# Side-chain swaps in an antibody Fv against an actinomycete response regulator domain

The target is a response regulatory domain-containing protein from Actinomycetes, possibly represented here by a single domain.

Target sequence: MIRIMLLDDQPLLRNGFRTLLDAEDDMQVVAEGADGQEGLALARQHRPDLALVDIQMPVMDGIETTRRVAADPELAEMRVVILTNYGFDEYVFHALRAGAAGFLVKDIEPADLLHSVRVAARGDALLAPSITRMLISRYVAQPLGPEASGGWRS

Starting Fv: VH: QVQLQESGPGLVKPSETLSVTCTVSGGSINSILSEWGWIRQPPGKGLEWIGSIIPGGITYYNPSLKSRVTISVDTSKNQFSLKLSSVTAADTAVYYCARYDLRMKSKKKGGHWELEVHWGQGTLVTVSS VL: DIQMTQSPSTLSASVGDSVTITCRASQSILVYLAWYQQKPGKAPKLLIYKASYLKSGVPSRFSGSGSGTEFTLTISSLQPDDFATYYCQQDYDLTFTFGQGTKLEIK

This is the structural model for those sequences.
């Protein structure tokens, strides 16, 4: 059972993602919040395996939330995957530098989101290339494939 | 393997513009996971970050230098460049270019991003009459 | 902006000693701190990132610790190759402030 937290300040989007994730036999949304400060408290209380975190939230945004999760020894097992609206190169770089396990755009196909959640929850070598390829193919013009730069794999 | 090589003028007169170019080989300057930076070191002194550029052309500059600094990219030549205007003797330094990369280390449960930093050899630029 | 202060500025030690270099940030940077080694005439080399993660290929006698505003680099059992200048650098945001450096000299 993959235990998931959702952080997004838009209730309609949170409801849509919750419905999609809760329909899966191996997934459960165990906490929901509207900002990163609320999210940190919920993470300590519920100890989810994974957090799907929007970047732009009031009080504490997703980048700072990611930084604080990465710095907290009690949350060392929790993975952060950023969900965001279409693409700012700045946000991608910030999120990964902060320690995010992945970066996805919100208009991702449902099957790809479910796959990404499962890969992120396992935390193995295939996680970064599949999440990175998914992000890059959506965020910028399709690159010429993996280069010897910064851990890309195809 | 990524390699960086600075080329600069060696000598620049006061009040002129200092210009240094970093040529990148063994990898593309268009990598989305990379930040490309300029760092300088006056002789016998410490490191000072000048500025950086990331994909999309977004720049970050040291506030103390921001009014005089421009960093740009020429993707057709796989190069990025520094211009520093209105120089004085205080701008005499070794100028380094650097590439800051993130690489996923996923050998076990709990994978994380490892930082890789690739430096050029540095090039001395002297500001003197 | 974020200012980084290192201490001491110069440190003398013998081969086999253990030494500690400290770095203080003007505001919390959580764990987003890197340590570099620089030898004369050469570019800096990254040793540690995220305060405590040892870069691949760096000897285990190097260790980093700290969070918030206080950070340390410890070098146990000094080798001749370790006599160099060390810099801390914050990377909490993309503005990359360096400390002023600590020169580690042979006694």
């Amino acid at each position: 059972m993959i235990r998931i937290m959702l952080l997004d300040d838009q209730p309609l989007l949170r409801n849509g993602f919750r419905t999609l994730l809760d329909a899966e036999d191996d997934m459960q949304v165990v906490a929901e919040g509207a900002d990163g400060q609320e999210g940190l408290a919920l993470a300590r209380q519920h100890r989810p395996d994974l957090a799907l975190v929007d970047i732009q939230m009031p009080v504490m945004d997703g980048i700072e939330t990611t930084r604080r999760v990465a710095a907290d020894p009690e949350l060392a097992e929790m993975r952060v995957v950023i969900l965001t609206n279409y693409g700012f190169d700045e946000y991608v770089f910030h999120a990964l530098r902060a320690g995010a396990a992945g970066f996805l755009v919100k208009d991702i196909e449902p099957a790809d989101l479910l796959h990404s959640v499962r890969v992120a929850a396992r935390g193995d070598a295939l996680l970064a290339p599949s999440i990175t390829r998914m992000l890059i193919s959506r965020y910028v013009a399709q690159p010429l494939g993996p280069e010897a730069s910064g851990g890309w794999r195809s | 393997q990524v390699q960086l090589q600075e080329s600069g003028p060696g000598l620049v007169k006061p009040s002129e513009t200092l210009s240094v170019t970093c040529t990148v080989s063994g990898g593309s300057i268009n990598s989305i996971l990379s930040e490309w930076g300029w760092i300088r070191q006056p002789p016998g002194k410490g490191l000072e970050w000048i500025g950086s550029i990331i994909p999309g052309g977004i720049t970050y500059y040291n506030p103390s230098l921001k009014s005089r600094v421009t960093i740009s990219v020429d993707t057709s030549k796989n190069q990025f460049s520094l211009k520093l205007s209105s120089v004085t003797a205080a701008d005499t330094a070794v100028y380094y270019c650097a590439r800051y990369d993130l690489r996923m280390k996923s050998k076990k449960k709990g994978g994380h991003w490892e930082l890789e930093v690739h430096w050029g050899q540095g090039t001395l630029v002297t500001v003197s009459s | 902006d974020i200012q980084m202060t290192q201490s001491p500025s110069t440190l003398s030690a013998s081969v086999g000693d253990s030494v500690t270099i400290t770095c203080r940030a003007s505001q919390s940077i959580l764990v987003y701190l890197a340590w570099y080694q620089q030898k004369p005439g050469k570019a800096p080399k990254l040793l540690i990132y995220k305060a405590s993660y040892l870069k691949s290929g760096v000897p285990s006698r190097f260790s980093g610790s700290g969070s918030g505003t206080e950070f340390t680099l410890t070098i146990s059992s000094l080798q001749p190759d370790d006599f160099a200048t060390y810099y801390c650098q914050q990377d909490y945001d993309l503005t990359f402030t360096f400390g002023q450096g600590t020169k580690l000299e042979i006694k």

The site is largely helical, and the starting Fv covers the stretches from E64 to A71 and from D89 to A100. Binder residues carry the prefix H: or L: for the heavy or light chain, target residues carry none, and numbering is sequential along each chain. Every structure, and every gain, loss or tie in binding, is a computational estimate rather than a measurement.

## 1. Position H:111

Given G to L at position H:111, the model expects improved binding. The glycine, in CDR-H3, only grazes G123, whereas leucine lies against G123, D124 and A125. Adding a nonpolar side chain probably buries loop surface that glycine leaves uncovered. H:Y60 also gains contact with H94, and this mutant becomes the running best.

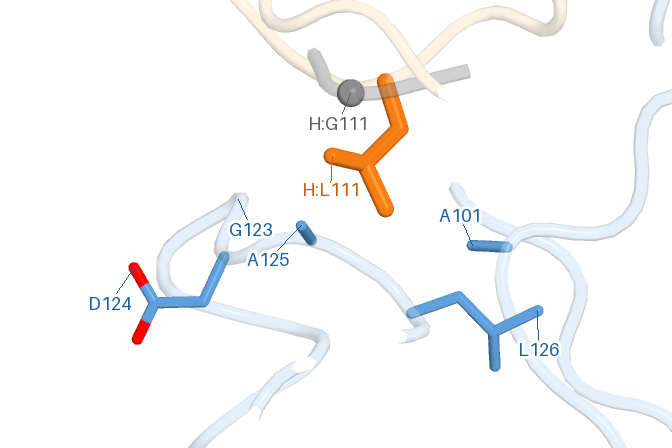
G to L at H:111 beside G123, D124 and A125, with the old side chain gray, the new one orange and target residues blue. These views use one predicted model apiece and draw its polar contacts as dashes; the text goes by what most predictions agree on, which may be fewer bonds.

## 2. Positions H:32 and L:91

The mutant combining I to N at position H:32 with D to Y at position L:91 is predicted to bind worse than the running best. H:I32 only brushes F93 and G150, but L:D91 in CDR-L3 forms a salt bridge with R97, which uncharged tyrosine cannot reproduce. That loss is a plausible cause, although the swaps are not separated and the mutant has no reliable pose. Neither is kept.

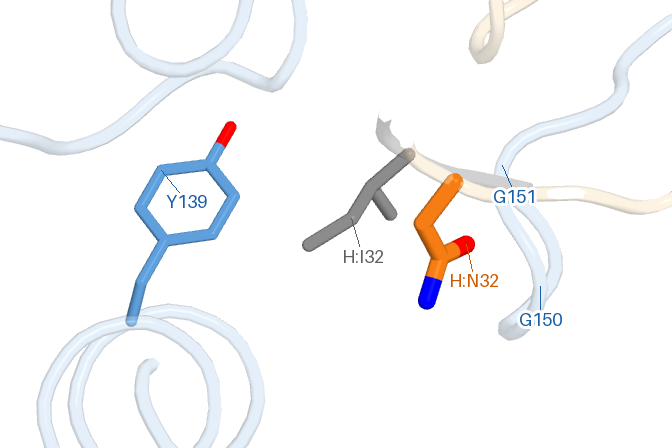
I to N at H:32, with Y139, G150 and G151.

## 3. Positions H:33 and H:110

It would seem that L to I at position H:33, with G to R at position H:110, leaves predicted affinity about where it was. Either side chain at H:33 sits lightly near F93. The arginine replaces a glancing contact with R79 by a salt bridge to E77 and packing against R79 and G123. Its positive charge lies near that of R79, which may offset the gain. The running best stands.

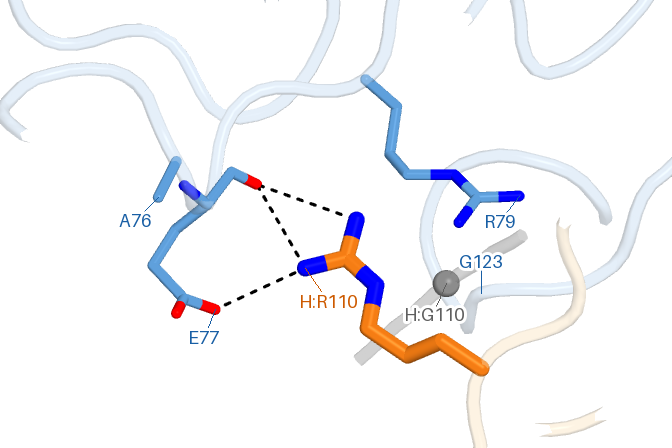
G to R at H:110, with E77, R79 and G123.

## 4. Positions H:56, L:32 and L:92

Three swaps, G to E at position H:56, Y to N at position L:32 and Y to M at position L:92, are together expected to lower affinity sharply. In the running best, H:G56 makes a backbone hydrogen bond with G151. Both tyrosines lie against R67; L:Y32 hydrogen-bonds to the backbone of R67 and A98, and L:Y92 to E64. Asparagine is much shorter and methionine has no hydroxyl, so this network probably suffers. No dependable pose emerges to apportion blame, and the mutant is dropped.

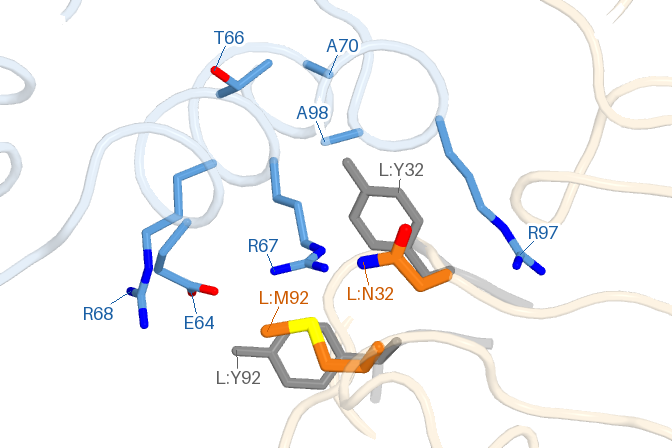
Y to N at L:32 and Y to M at L:92, with E64, R67 and A98.

## 5. Positions H:33 and L:94

When L to K at position H:33 and L to I at position L:94 enter the binder, predicted affinity falls steeply. H:L33 lies at the edge of F93 and L96, a nonpolar patch likely to disfavor a charge. L:L94 rests on H94, and isoleucine, branching nearer the backbone, may fit differently. Without a trustworthy pose either could be responsible, and both are discarded.

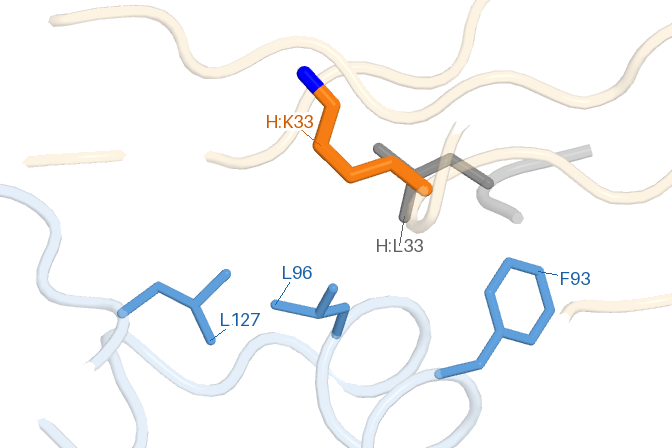
L to K at H:33, with F93, L96 and L127.

## 6. Positions H:55 and H:58

Swapped into the running best, P to N at position H:55 and I to T at position H:58 scarcely alter computed binding. In CDR-H2, proline's packing against D89 and G151 gives way to faint contacts with D89, E90 and R138, while threonine exchanges packing on E90 for a hydrogen bond. The binder shifts, bringing H:M104 against W152. Gains and losses may cancel, and the pair is not adopted.

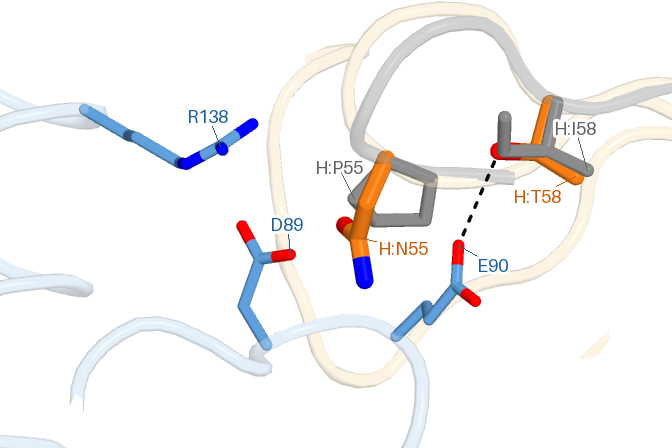
P to N at H:55 and I to T at H:58, with D89, E90 and R138, the old binder overlaid on the new pose.

## 7. Position H:55

Given P to D at position H:55 alone, the model expects essentially unaltered binding. Aspartate still touches D89, though it sets one negative charge near another. As the pose moves, H:L115 reaches R97 and H:Y60 loses its packing on H94. The proline appears dispensable, but the running best is unchanged.

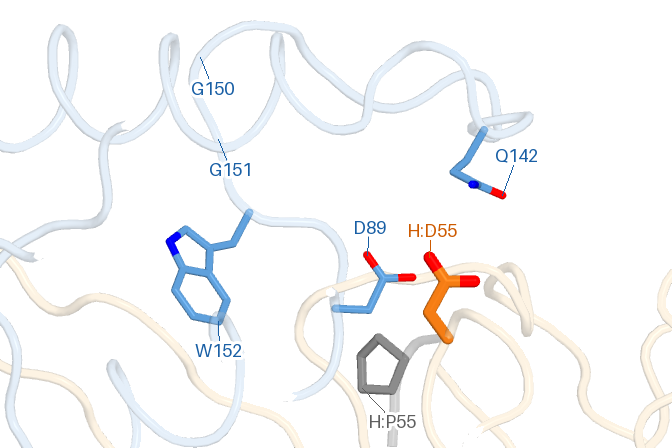
P to D at H:55, with D89, G150 and G151.

## 8. Position L:91

The mutant with W in place of D at position L:91 is predicted to bind far worse than the running best. No credible pose is found, but this single swap isolates the position. Tryptophan removes the charge that pairs with R97 and adds a bulky ring; either could be damaging, as with the earlier tyrosine. The aspartate stays.

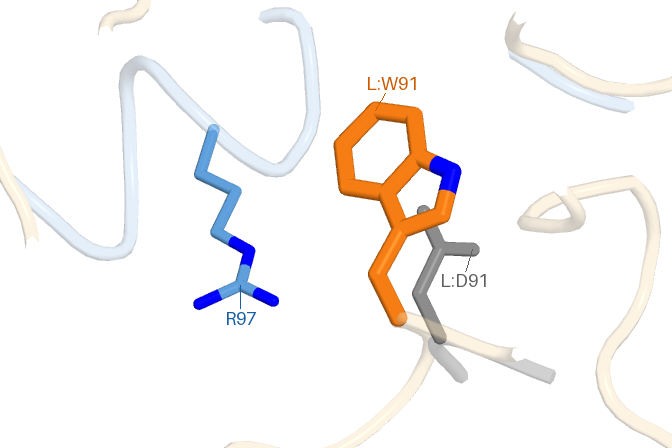
D to W at L:91, with R97.

## 9. Positions L:91 and L:92

It would seem that D to F at position L:91, with Y to R at position L:92, leaves predicted affinity much lower. Phenylalanine cannot form the salt bridge with R97. Arginine removes a ring that lies against E64 and R67, and although it could pair with E64, it might repel R67. With the pose uncertain, these remain inferences, and neither swap is retained.

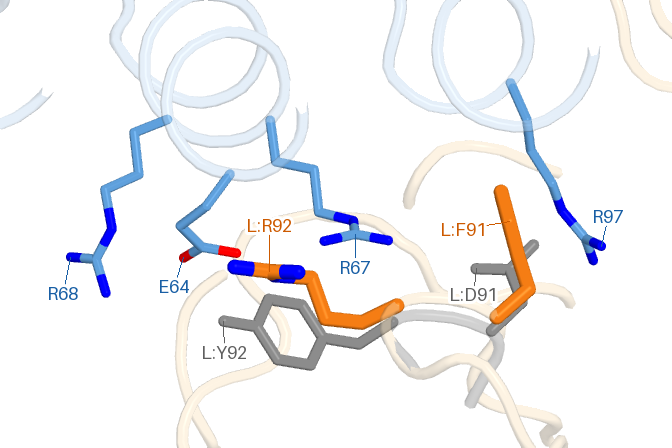
D to F at L:91 and Y to R at L:92, with E64, R67 and R97, the mutant overlaid on the earlier design's pose.

## 10. Positions H:55 and H:110

P to D at position H:55 and G to R at position H:110 are together expected to raise affinity. Arginine again bridges to E77 and lies along R79 despite their like charges. The binder shifts, H:L115 meets R97, and the aspartate makes no persistent contact, giving up proline's packing on D89 and G151. Each swap has appeared in a neutral mutant, so the benefit may depend on the combination. Both enter the running best.

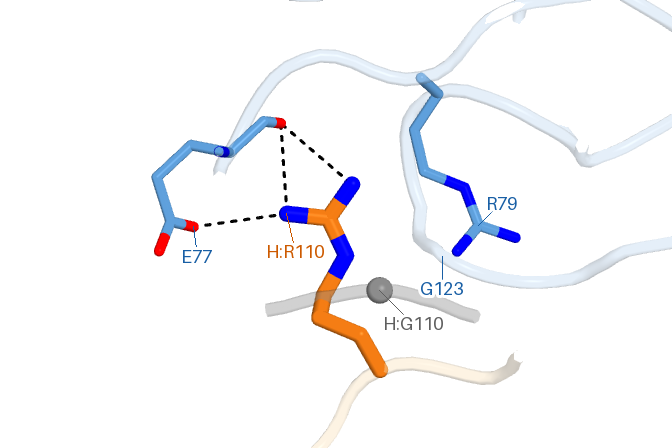
G to R at H:110, with E77, R79 and G123.

## 11. Positions H:35 and H:60

With E to S at position H:35 and Y to A at position H:60 in the binder, predicted affinity falls. Serine keeps contact with F93 but loses glutamate's salt bridge to R97. Alanine loses both the hydrogen bond and the packing that tyrosine makes with H94. In the shifted pose H:I32 engages V92 and F93, apparently without making up for these losses. The mutant is set aside.

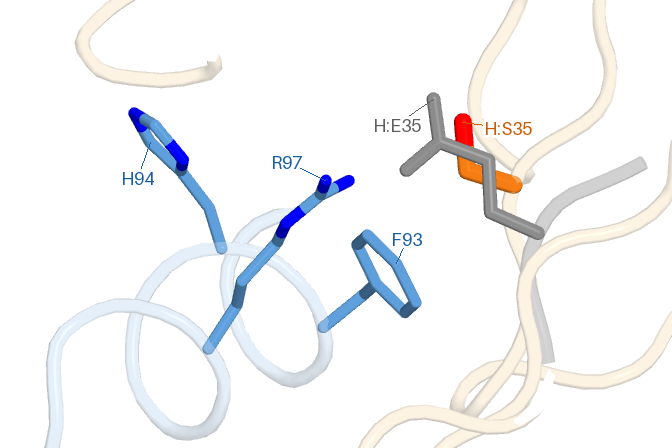
E to S at H:35, with F93, H94 and R97.

## 12. Positions L:31 and L:96

Introduced into the running best, V to I at position L:31 and F to Y at position L:96 boost computed binding. Isoleucine rests on A71 as valine does, and its extra carbon may cover this small nonpolar residue better. Tyrosine only skims H94 and R97, where phenylalanine lies firmly against R97. The contacts do not clearly explain the gain. Both swaps are carried forward.

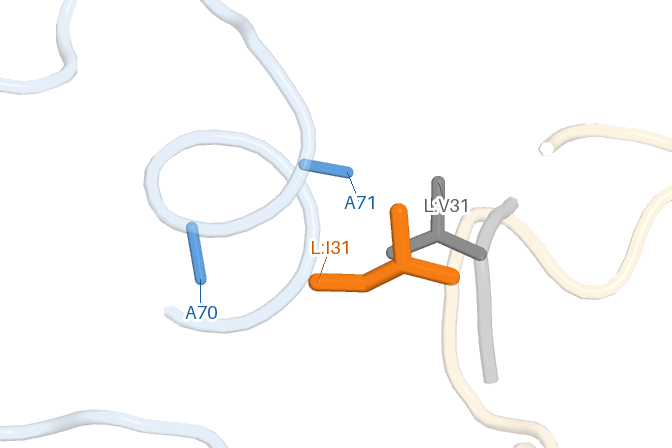
V to I at L:31, with A70 and A71.

## 13. Positions H:26, H:32 and H:100

Given G to L at position H:26, I to S at position H:32 and Y to F at position H:100, the model expects roughly unaltered binding. H:26 stays clear of the target, and either ring at H:100 only grazes F93 and R97. Serine forfeits isoleucine's packing on Y139, and the shifted pose loses a hydrogen bond from H:E35 to H94. These contacts seem expendable. None of the swaps is kept.

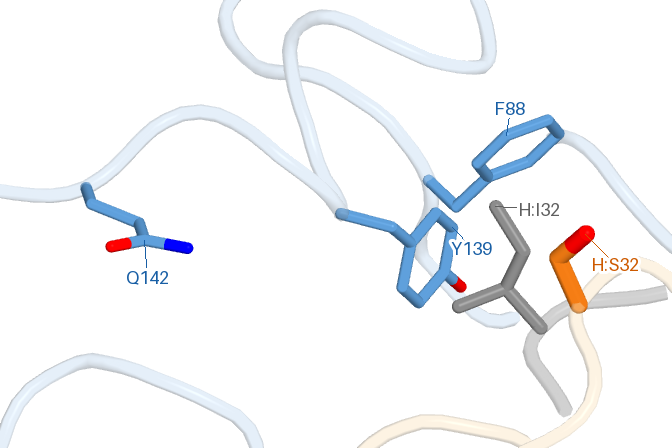
I to S at H:32, with F88, Y139 and Q142.

## 14. Positions H:99 and L:30

The mutant carrying R to D at position H:99 and L to P at position L:30 is predicted to bind far worse than the running best. L:L30 spans R67, R68 and A71, and proline would shorten that reach and constrain CDR-L1. H:R99 has no lasting target contact, but reversing its charge could disturb CDR-H3. No reliable pose distinguishes these explanations, and the mutant is rejected.

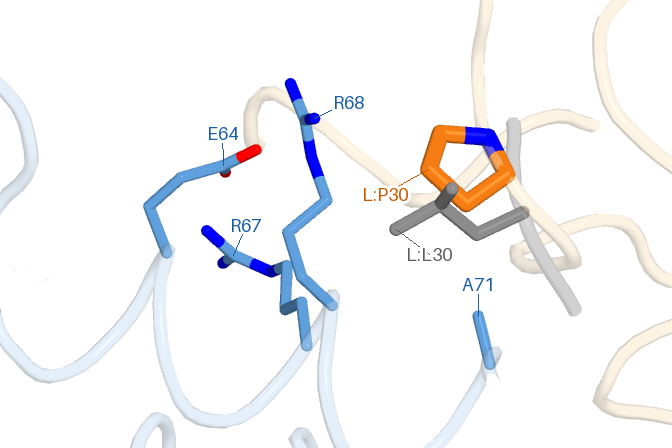
L to P at L:30, with R67, R68 and A71.

## 15. Positions H:33, H:58 and L:94

It would seem that L to I at position H:33, I to T at position H:58 and L to Y at position L:94 leave predicted affinity higher. In a shifted pose, H:I33 settles against D89, V92 and F93, where leucine makes only light contacts. H:T58 adds a hydrogen bond to E90 while still packing there, and L:Y94 keeps contact with H94 while hydrogen-bonding to R67. H:Y60 gains a hydrogen bond to H94 as H:E35 loses one, and H:I32 leaves Y139. Adding polar contacts while preserving packing may explain the gain, though no swap is isolated. All three join the running best.

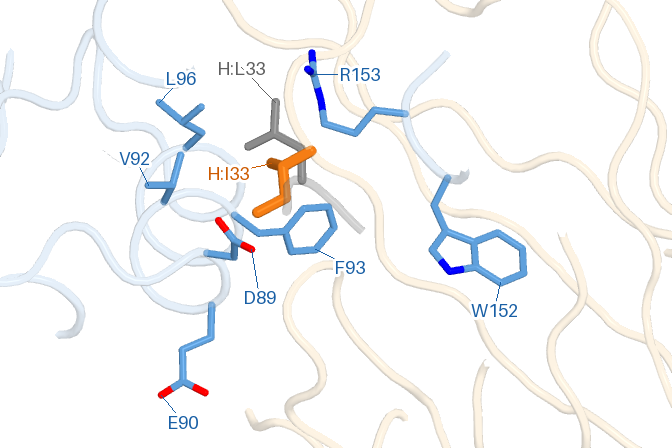
L to I at H:33, with D89, V92 and F93.

## 16. Positions H:111 and L:31

L to F at position H:111, with I to V at position L:31, is expected to lower affinity. Phenylalanine preserves the backbone hydrogen bonds to R79 and G123 and the contact with A125, but trades D124 for L127. Valine touches A71 but loses isoleucine's contact with A70. The pose also shifts, costing H:I33 its packing on D89, and H:I54 and H:T58 theirs on E90. These scattered losses may account for the decline, and neither swap is kept.

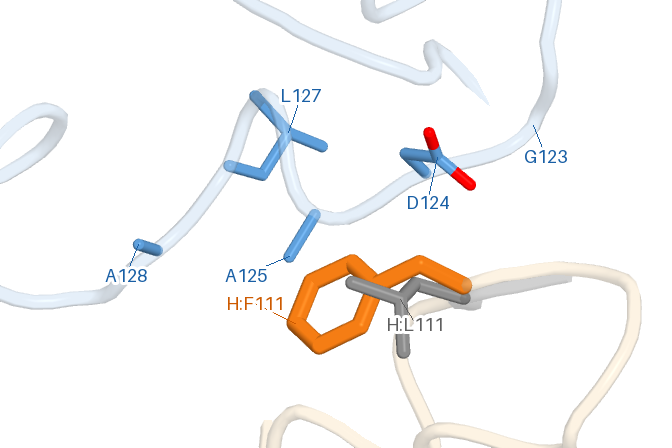
L to F at H:111, with D124, A125 and L127.

## The resulting design and what the target favors

The overall best is mutant 15, which accumulates the swaps of mutants 1, 10, 12 and 15. It is predicted to bind far better than the starting Fv, with moderate confidence in its modelled interface.

Final Fv: VH: QVQLQESGPGLVKPSETLSVTCTVSGGSINSIISEWGWIRQPPGKGLEWIGSIIDGGTTYYNPSLKSRVTISVDTSKNQFSLKLSSVTAADTAVYYCARYDLRMKSKKKRLHWELEVHWGQGTLVTVSS VL: DIQMTQSPSTLSASVGDSVTITCRASQSILIYLAWYQQKPGKAPKLLIYKASYLKSGVPSRFSGSGSGTEFTLTISSLQPDDFATYYCQQDYDYTYTFGQGTKLEIK

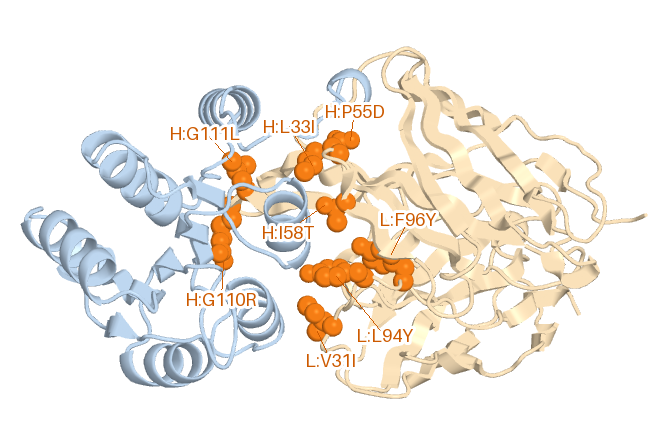
The whole final complex, with the target pale blue, the binder pale orange and side chains that differ from the start as orange spheres.

The predictions favor acidic partners for R97, at L:91 most clearly and probably at H:35. Around E64, R67 and H94 they favor tyrosines, which combine packing with hydrogen bonding, at L:32, L:92, L:94 and H:60. Aliphatic side chains suit H:111 against D124 and A125, H:33 beside V92 and F93, and L:30 and L:31 along the helix from R67 to A71. Threonine at H:58 and arginine at H:110 offer partners for E90 and E77, although each appears in an improved mutant only alongside other swaps. H:26, H:32 and H:55 seem comparatively tolerant.

The predictions argue most firmly against an aromatic residue at L:91. On the weaker evidence of combined swaps, they also disfavor removing the interface tyrosines, placing lysine at H:33 or proline at L:30, and enlarging H:111 to phenylalanine.